Fitting a nanobody to a DUF434 domain-containing protein

A proline in a loop near the end of the target chain lies at the center of this binding site, with side chains from all three of the starting nanobody's complementarity-determining regions (CDRs) gathered around it. The target is a DUF434 domain-containing protein from Eubacteriaceae.

Target sequence: MANAKRGFVPEDRRNFSSSALPVLQAASSDVCHLLNRGYSLSPTLTFVANHYQLSVRQRLAIMRSVCSTEQREQRTRKIVDPAALKGQTVWIDGFNQIITLEVMACRSPLFLGMDGAVRDLAALRGTYRLIPETAWAVRSLLRFLKSVDVGAAVILLDAPVSNSGRLRQAIFEANAAFGLDLAVPLIRGVDAELSGHNLVMTADSAVLDRCAGWINFTGSLAQQQPYPLIQVWQ

Starting nanobody sequence: QVQLVEYGGGSVQAGGYLRLSCVASGSTSSIAATGWYRQAPGKERELVASISNYDWEMYADSVKGRFTISRDNAKNTVYLQMNSLKPEDTAVYYCAARDKNSYTSLYWGQGTQVTVSS

Predicted complex (target, then binder):
Amino acid sequence: MANAKRGFVPEDRRNFSSSALPVLQAASSDVCHLLNRGYSLSPTLTFVANHYQLSVRQRLAIMRSVCSTEQREQRTRKIVDPAALKGQTVWIDGFNQIITLEVMACRSPLFLGMDGAVRDLAALRGTYRLIPETAWAVRSLLRFLKSVDVGAAVILLDAPVSNSGRLRQAIFEANAAFGLDLAVPLIRGVDAELSGHNLVMTADSAVLDRCAGWINFTGSLAQQQPYPLIQVWQ
Amino acid sequence: QVQLVEYGGGSVQAGGYLRLSCVASGSTSSIAATGWYRQAPGKERELVASISNYDWEMYADSVKGRFTISRDNAKNTVYLQMNSLKPEDTAVYYCAARDKNSYTSLYWGQGTQVTVSS
């Protein structure tokens, strides 16, 4: 219990070892090639992952890292310089961003996507509990927003996720030190809401494909950490 | 292009203190973050503390409240103040730095031994 880390299982030492990496990179290349030819991700990943006998965790890492060349170009063109947030309203995928920061604080595996976003393998599926690392994750998010002098921040939390109200309360309490103009609505359909905006903080691939502009916060913050990201693609 | 050298290791009794220094040379403007790793015999190397160019600090749970990381940019030096040392802190301590242009690798120092006697 005390040694459990968010976003990590013991098999990940083997799943993402240096000796495993060449196979993952070959599989990622095959997936990307087929995506570029118009194949759908889910059946492509199933076929390729079975061919290379990849574990569930390895399959998930490729799913969260690999996109088509066109998706990479489109998503990259929509990245907004954080300095442009001055005086603006930003819409934030709350669990997505906070969970990745918790994984970072736990020093669990983090993955560099082809689109530059940094993603985790926590796979909480609507179950969430605050952990000791949550305080640091929340403060790091608010510190970033303060540093860019954001006008207002809307942190969207998916209402059906366990402890969403407790996380909202923790965010408001942490904001006492930062004084941001902050709303933390609990809603359904966070992805749909985010897709309608032009200044979005998320690493969710579907939102990145649909939104008008996004801030690669987890990528920027990971650059400021002296531990390596896992790149399963080349 | 970046070289890291650790100083300040040694032997102390439990409850004591040490201060480690990591001096960077070469293309030091390319460093985005610096941290201290440690490796005890038979164990994996673990990140103990880190500091970024934005003064964002992280600590392993095992050292929170006892260790403090800091930096002096004029000297290209990062310090680790280790207080209330325990025998389980015994390890080789390595300085590591992230280059702005590398996501997957780090620069490493040669390491300095810290030994804490009970």

Numbering runs sequentially along each chain, not by an antibody scheme. The proline is the target's P226. Just before it comes a helical stretch from L221 to Q224, and the target's W136 and R143 offer more helical surface to the binder's CDR2. All structures here are computed rather than measured, as is every judgment that a change strengthens or weakens binding. Each variant is built on the current lead, initially the starting design.

The first variant changes T to M at position 104 in CDR3, where the threonine only grazes the target's P228, L229 and Q231. Predicted engagement with the target fades sharply. No reliable binding pose emerges. The longer methionine may not fit beside the target loop, though such light contacts explain little.

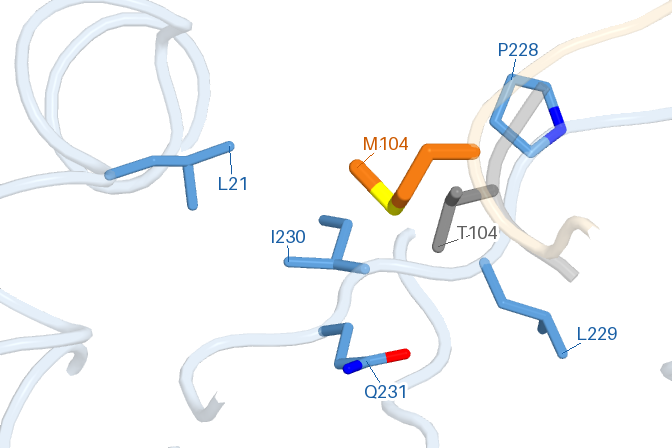
T to M at binder position 104, with the old side chain gray, the new one orange and target residues, including P228, L229 and Q231, blue. Only one of the repeated predictions is pictured each time, with dashes for its possible hydrogen bonds; the text goes by what most predictions agree on, which may be fewer bonds.

The next change is S to D at position 52 in CDR2, where the serine rests against the target's Q224. The predicted direction for binding is steeply downward. The binder cannot be placed with confidence, possibly because a charged carboxylate is costly to bury where a small, neutral side chain fits.

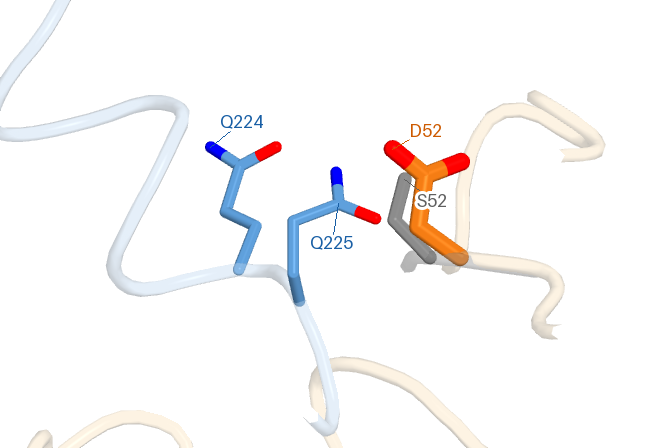
S to D at position 52, beside the target's Q224 and Q225.

Two CDR2 changes come together, S to Q at position 50 and Y to F at position 54. The serine lies against the target's P226 and the tyrosine against its Q224. This binder is predicted to fall far short of the current lead, and its pose is uncertain. Glutamine may crowd the proline, but that effect cannot be separated from the loss of the tyrosine hydroxyl.

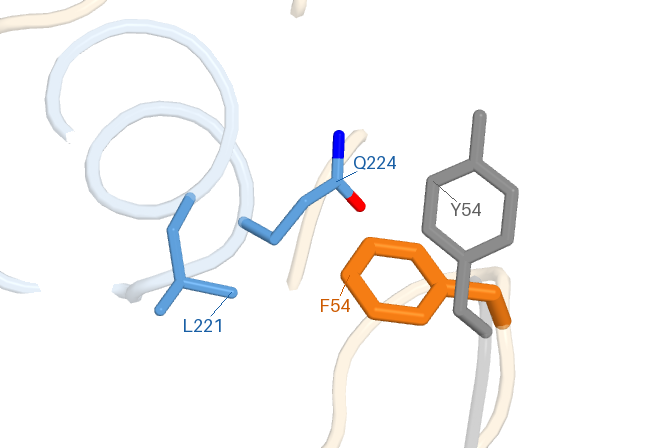
Y to F at position 54, overlaid on the earlier design's pose, with the target's L221 and Q224.

Changing L to W at position 106 replaces a CDR3 leucine that lies along the target's P226, Y227 and P228. The change greatly weakens modelled binding. No dependable complex results, which suggests that the broad indole ring is too large for this spot.

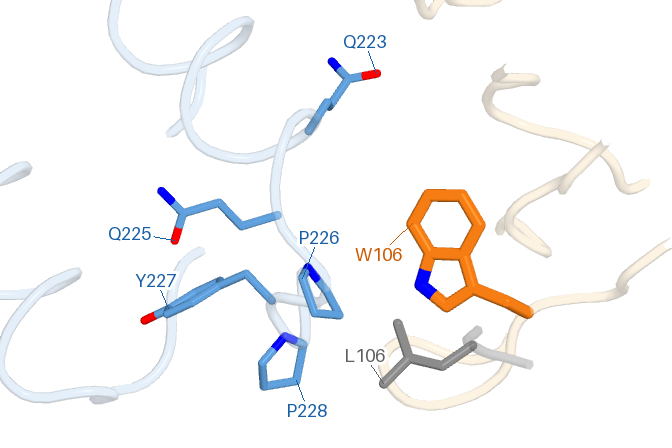
L to W at position 106, with the target's P226, Y227 and P228.

Another variant pairs G to A at position 35 in CDR1 with Y to V at position 59 in CDR2. The glycine just reaches the target's P226, and the tyrosine brushes its R107. Engagement is expected to drop greatly, and the binder's placement becomes unclear. Even an added methyl group could crowd the proline, although either change may be responsible.

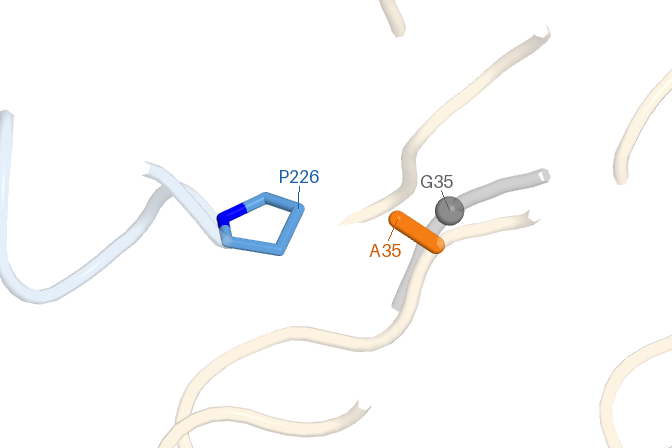
G to A at position 35, near the target's P226.

Next come Y to V at position 54 and W to L at position 56. These CDR2 aromatics meet target helices, the tyrosine at Q224 and the tryptophan at R143 and L221. Predicted binding moves strongly upward, and the variant becomes the current lead. The backbone of V54 hydrogen-bonds to the target's R143, L56 settles against the target's W136 and R143, and framework L47 gains contact with the target's P226. Smaller aliphatic side chains may let CDR2 seat more closely, but the credit belongs to the pair.

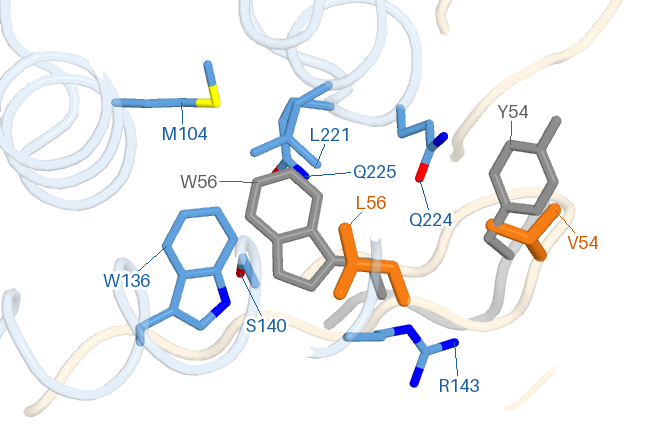
Y to V at position 54 and W to L at position 56, with the target's W136, R143, L221 and Q224.

Nearby, M to L at position 58 replaces a methionine touching the target's A105 and W136. The binder carrying leucine is predicted to outperform the current lead, and it takes over. Its partners are the same, so the contacts alone do not explain the gain. Leucine may fill this hydrophobic patch with less flexibility to lose on binding.

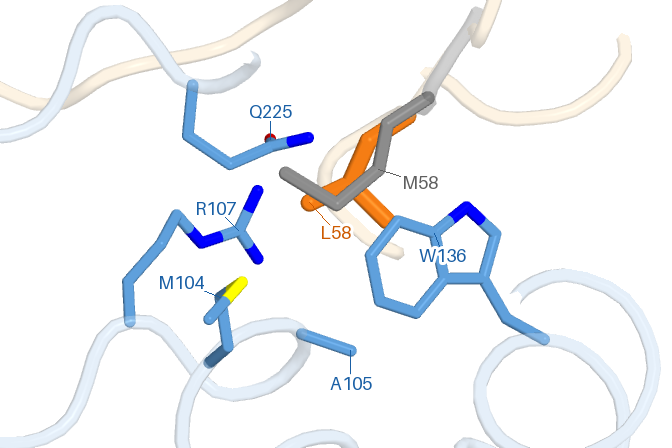
M to L at position 58, with the target's A105, R107 and W136.

The following variant combines Y to R at position 59 with L to S at position 106. The tyrosine skims the target's R107, while the leucine covers its P226 and P228. Together the changes severely weaken computed binding, leaving no trustworthy pose. Serine offers the proline rings little hydrophobic surface, and arginine could repel the target's R107, so either might contribute.

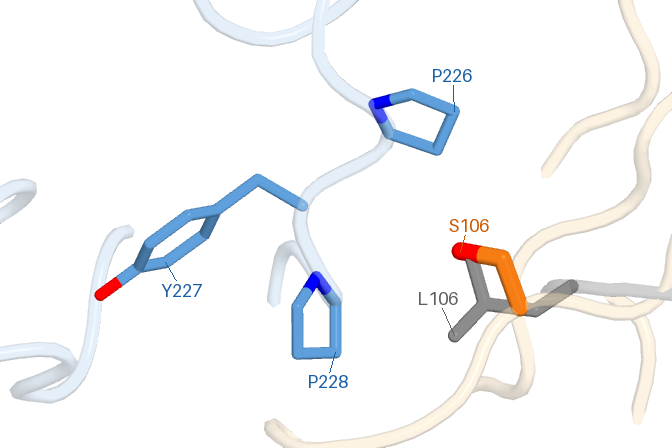
L to S at position 106, beside the target's P226, Y227 and P228.

S to Y at position 50 is then paired with A to N at position 96 in CDR3. The serine hydrogen-bonds to the target's Q225 and sits against its P226, which the alanine touches lightly. Predicted engagement falls steeply, and no convincing arrangement is found. Both replacements add bulk near the proline, making crowding a plausible cause.

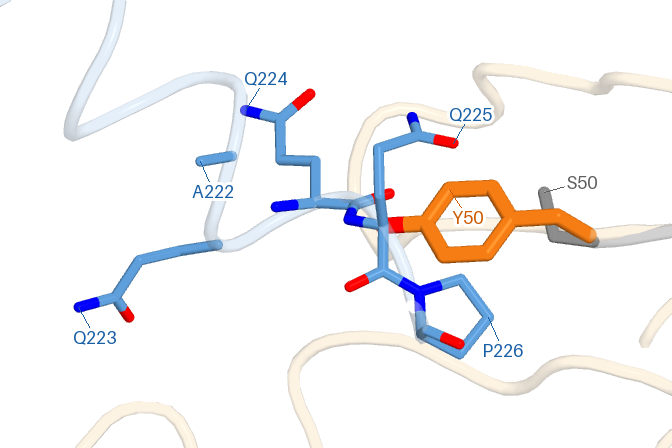
S to Y at position 50, overlaid on the earlier design's pose, with the target's Q224, Q225 and P226.

The change E to W at position 57 concerns a CDR2 residue whose backbone hydrogen-bonds to the target's W136. The computed direction is sharply downward. That bond survives, but binder V54 loses its bond to the target's R143, and binder L47 loses contact with the target's P226. The large ring, or the missing charge, may shift how the binder sits.

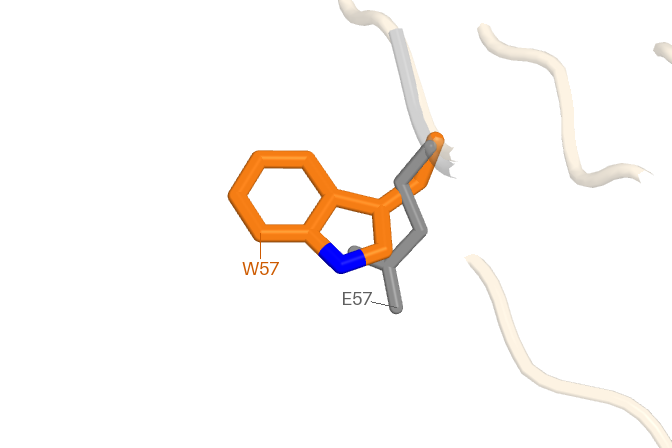
E to W at position 57, with no target residue close enough to be drawn.

A further variant combines S to T at position 50 with R to F at position 98 in CDR3. The serine meets the target's Q225 and P226, while the arginine lies against its Q223 and hydrogen-bonds to the backbone of its A222, Q225 and Y227. This binder is expected to trail the current lead by a wide margin. Its position on the target cannot be pinned down. Phenylalanine cannot supply the arginine's hydrogen bonds, which may explain the loss, though threonine's extra methyl group could also matter.

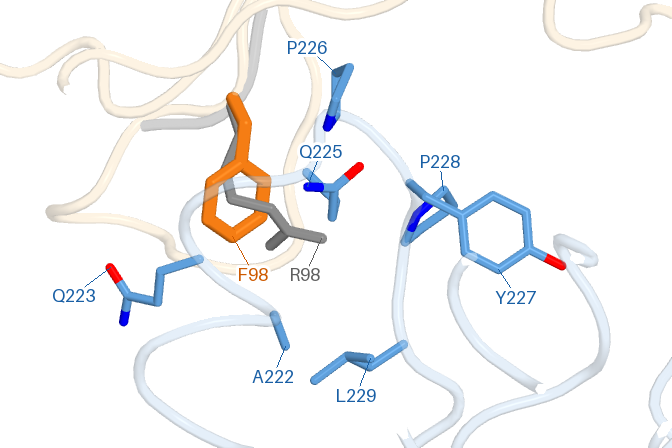
R to F at position 98, overlaid on the earlier design's pose, with the target's A222, Q225 and Y227.

Next is L to P at position 56, where the leucine leans on the target's W136 and R143. The change greatly weakens predicted binding. Proline keeps only the R143 contact. Binder V54 now touches the target's Q224, but hydrogen bonds from binder V54, E57 and R98 to the target's R143, W136 and A222, respectively, disappear. The constrained ring probably distorts the CDR2 backbone.

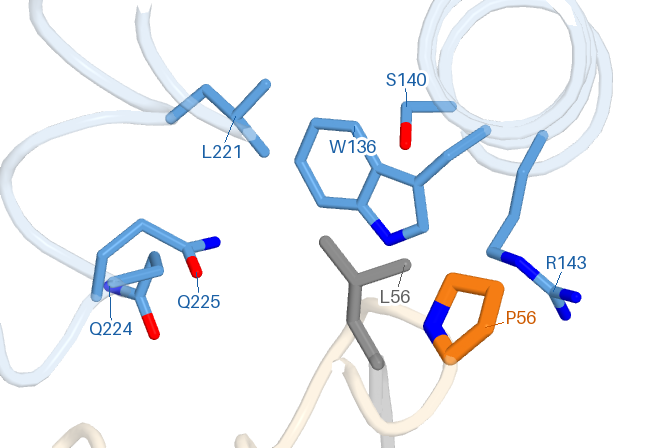
L to P at position 56, with the target's W136, R143 and L221.

Changing Y to L at position 59 removes a tyrosine in marginal contact with the target's R107. Predicted engagement intensifies, and this variant becomes the current lead. Leucine makes no persistent target contact, so the interface offers no direct explanation. The tyrosine itself appears dispensable.

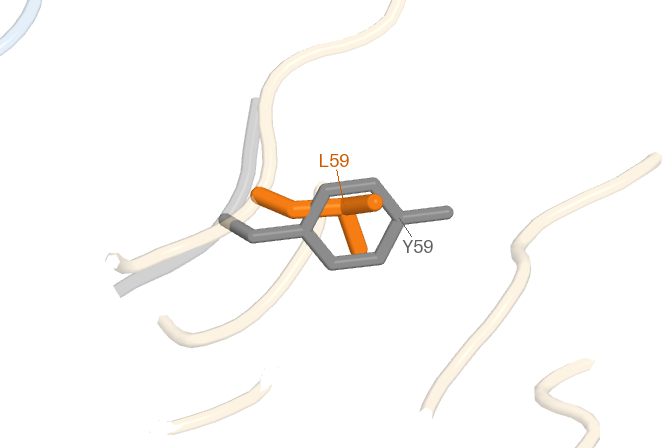
Y to L at position 59, with no target residue near enough to be drawn.

In CDR3, S to P at position 102 replaces a serine that lightly touches the target's Q223. Modelled binding turns steeply downward, and the pose is unresolved. Proline lacks a backbone amide hydrogen and restricts the chain, which may disturb the loop beside binder Y103, a backbone partner of the target's L229.

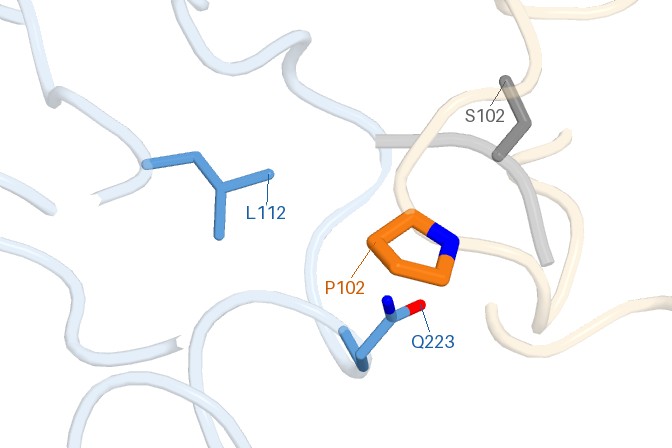
S to P at position 102, overlaid on the earlier design's pose, with the target's L112 and Q223.

The same loop receives D to V at position 99 and N to G at position 101. The aspartate grazes the target's Q223, and the asparagine has no lasting target contact. The binder carrying both is predicted to surpass the current lead, and replaces it. V99 remains peripheral, while the backbones of binder G101 and S102 hydrogen-bond to the target's Q223 in place of binder K100. Glycine may allow a more suitable turn, though neither change is tested alone.

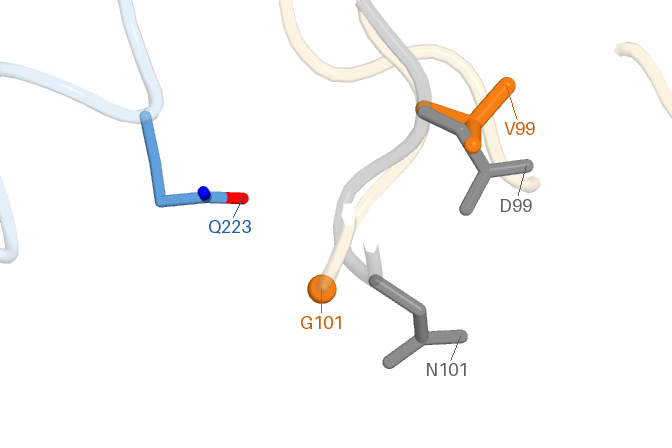
D to V at position 99 and N to G at position 101, with the target's Q223.

L to Q at position 56 replaces a leucine now nestled among the target's W136, R143, L221 and Q224. The change weakens predicted binding. Glutamine hydrogen-bonds to the target's S140 and still touches R143, but gives up the other contacts, and binder S50 loses its bond to the target's Q225. The new polar bond apparently does not repay the lost hydrophobic packing.

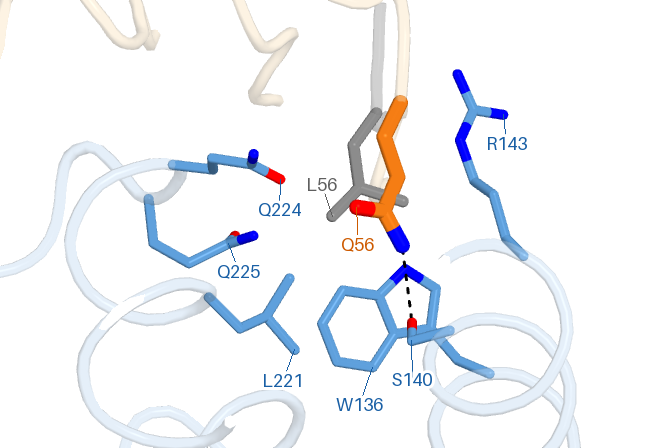
L to Q at position 56, with the target's W136, S140, R143 and L221.

In CDR1, T to F at position 34 replaces a threonine at the fringe of the target's P226. Engagement is expected to fade. Phenylalanine touches the proline just as lightly, and binder L47 loses contact with the target's Y227. The cost is probably indirect, perhaps from accommodating a large ring within the nanobody.

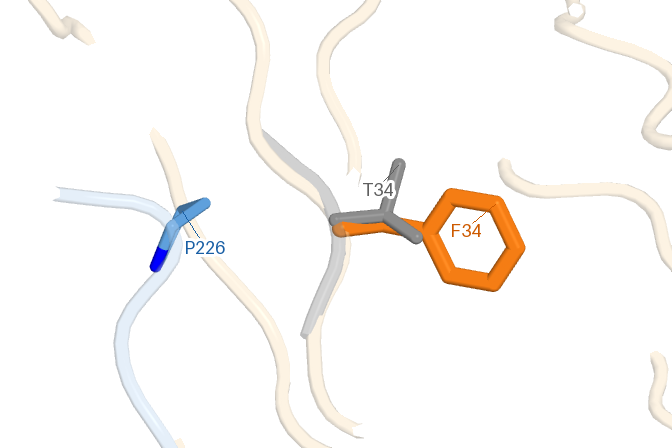
T to F at position 34, near the target's P226.

The best design overall carries V54, L56, L58, L59, V99 and G101. It is predicted to bind far better than the starting nanobody, with a confidently modelled interface.

Final sequence: QVQLVEYGGGSVQAGGYLRLSCVASGSTSSIAATGWYRQAPGKERELVASISNVDLELLADSVKGRFTISRDNAKNTVYLQMNSLKPEDTAVYYCAARVKGSYTSLYWGQGTQVTVSS

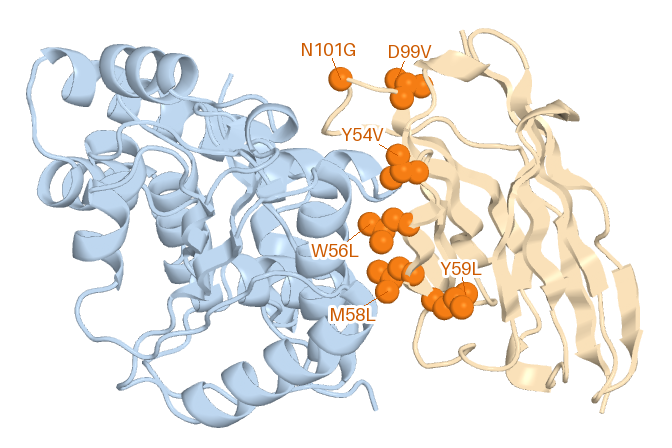
The whole final complex, with the target pale blue, the binder pale orange and side chains that differ from the start as orange spheres.

The predictions favor a binder that fits closely around the target's P226 and bonds to the neighboring backbone. The binder's small A33 and S50 and aliphatic L47 and L106 surround the proline, while its Y37, R98 and Y103 hydrogen-bond to the target's main chain. Toward the target's A105, W136 and R143, the predictions favor moderate hydrophobic side chains, with leucine at binder position 58 and the combination of V54 and L56. Leucine also suits position 59, and the V99 and G101 pair suits the turn beside the target's Q223.

The predictions disfavor aspartate at binder position 52, glutamine at 56, proline at 56 or 102, methionine at 104, phenylalanine at 34 and tryptophan at 57 or 106. Enlarging binder G35, S50 or A96, shrinking L106 and replacing R98 also look risky, although that evidence comes only from paired changes.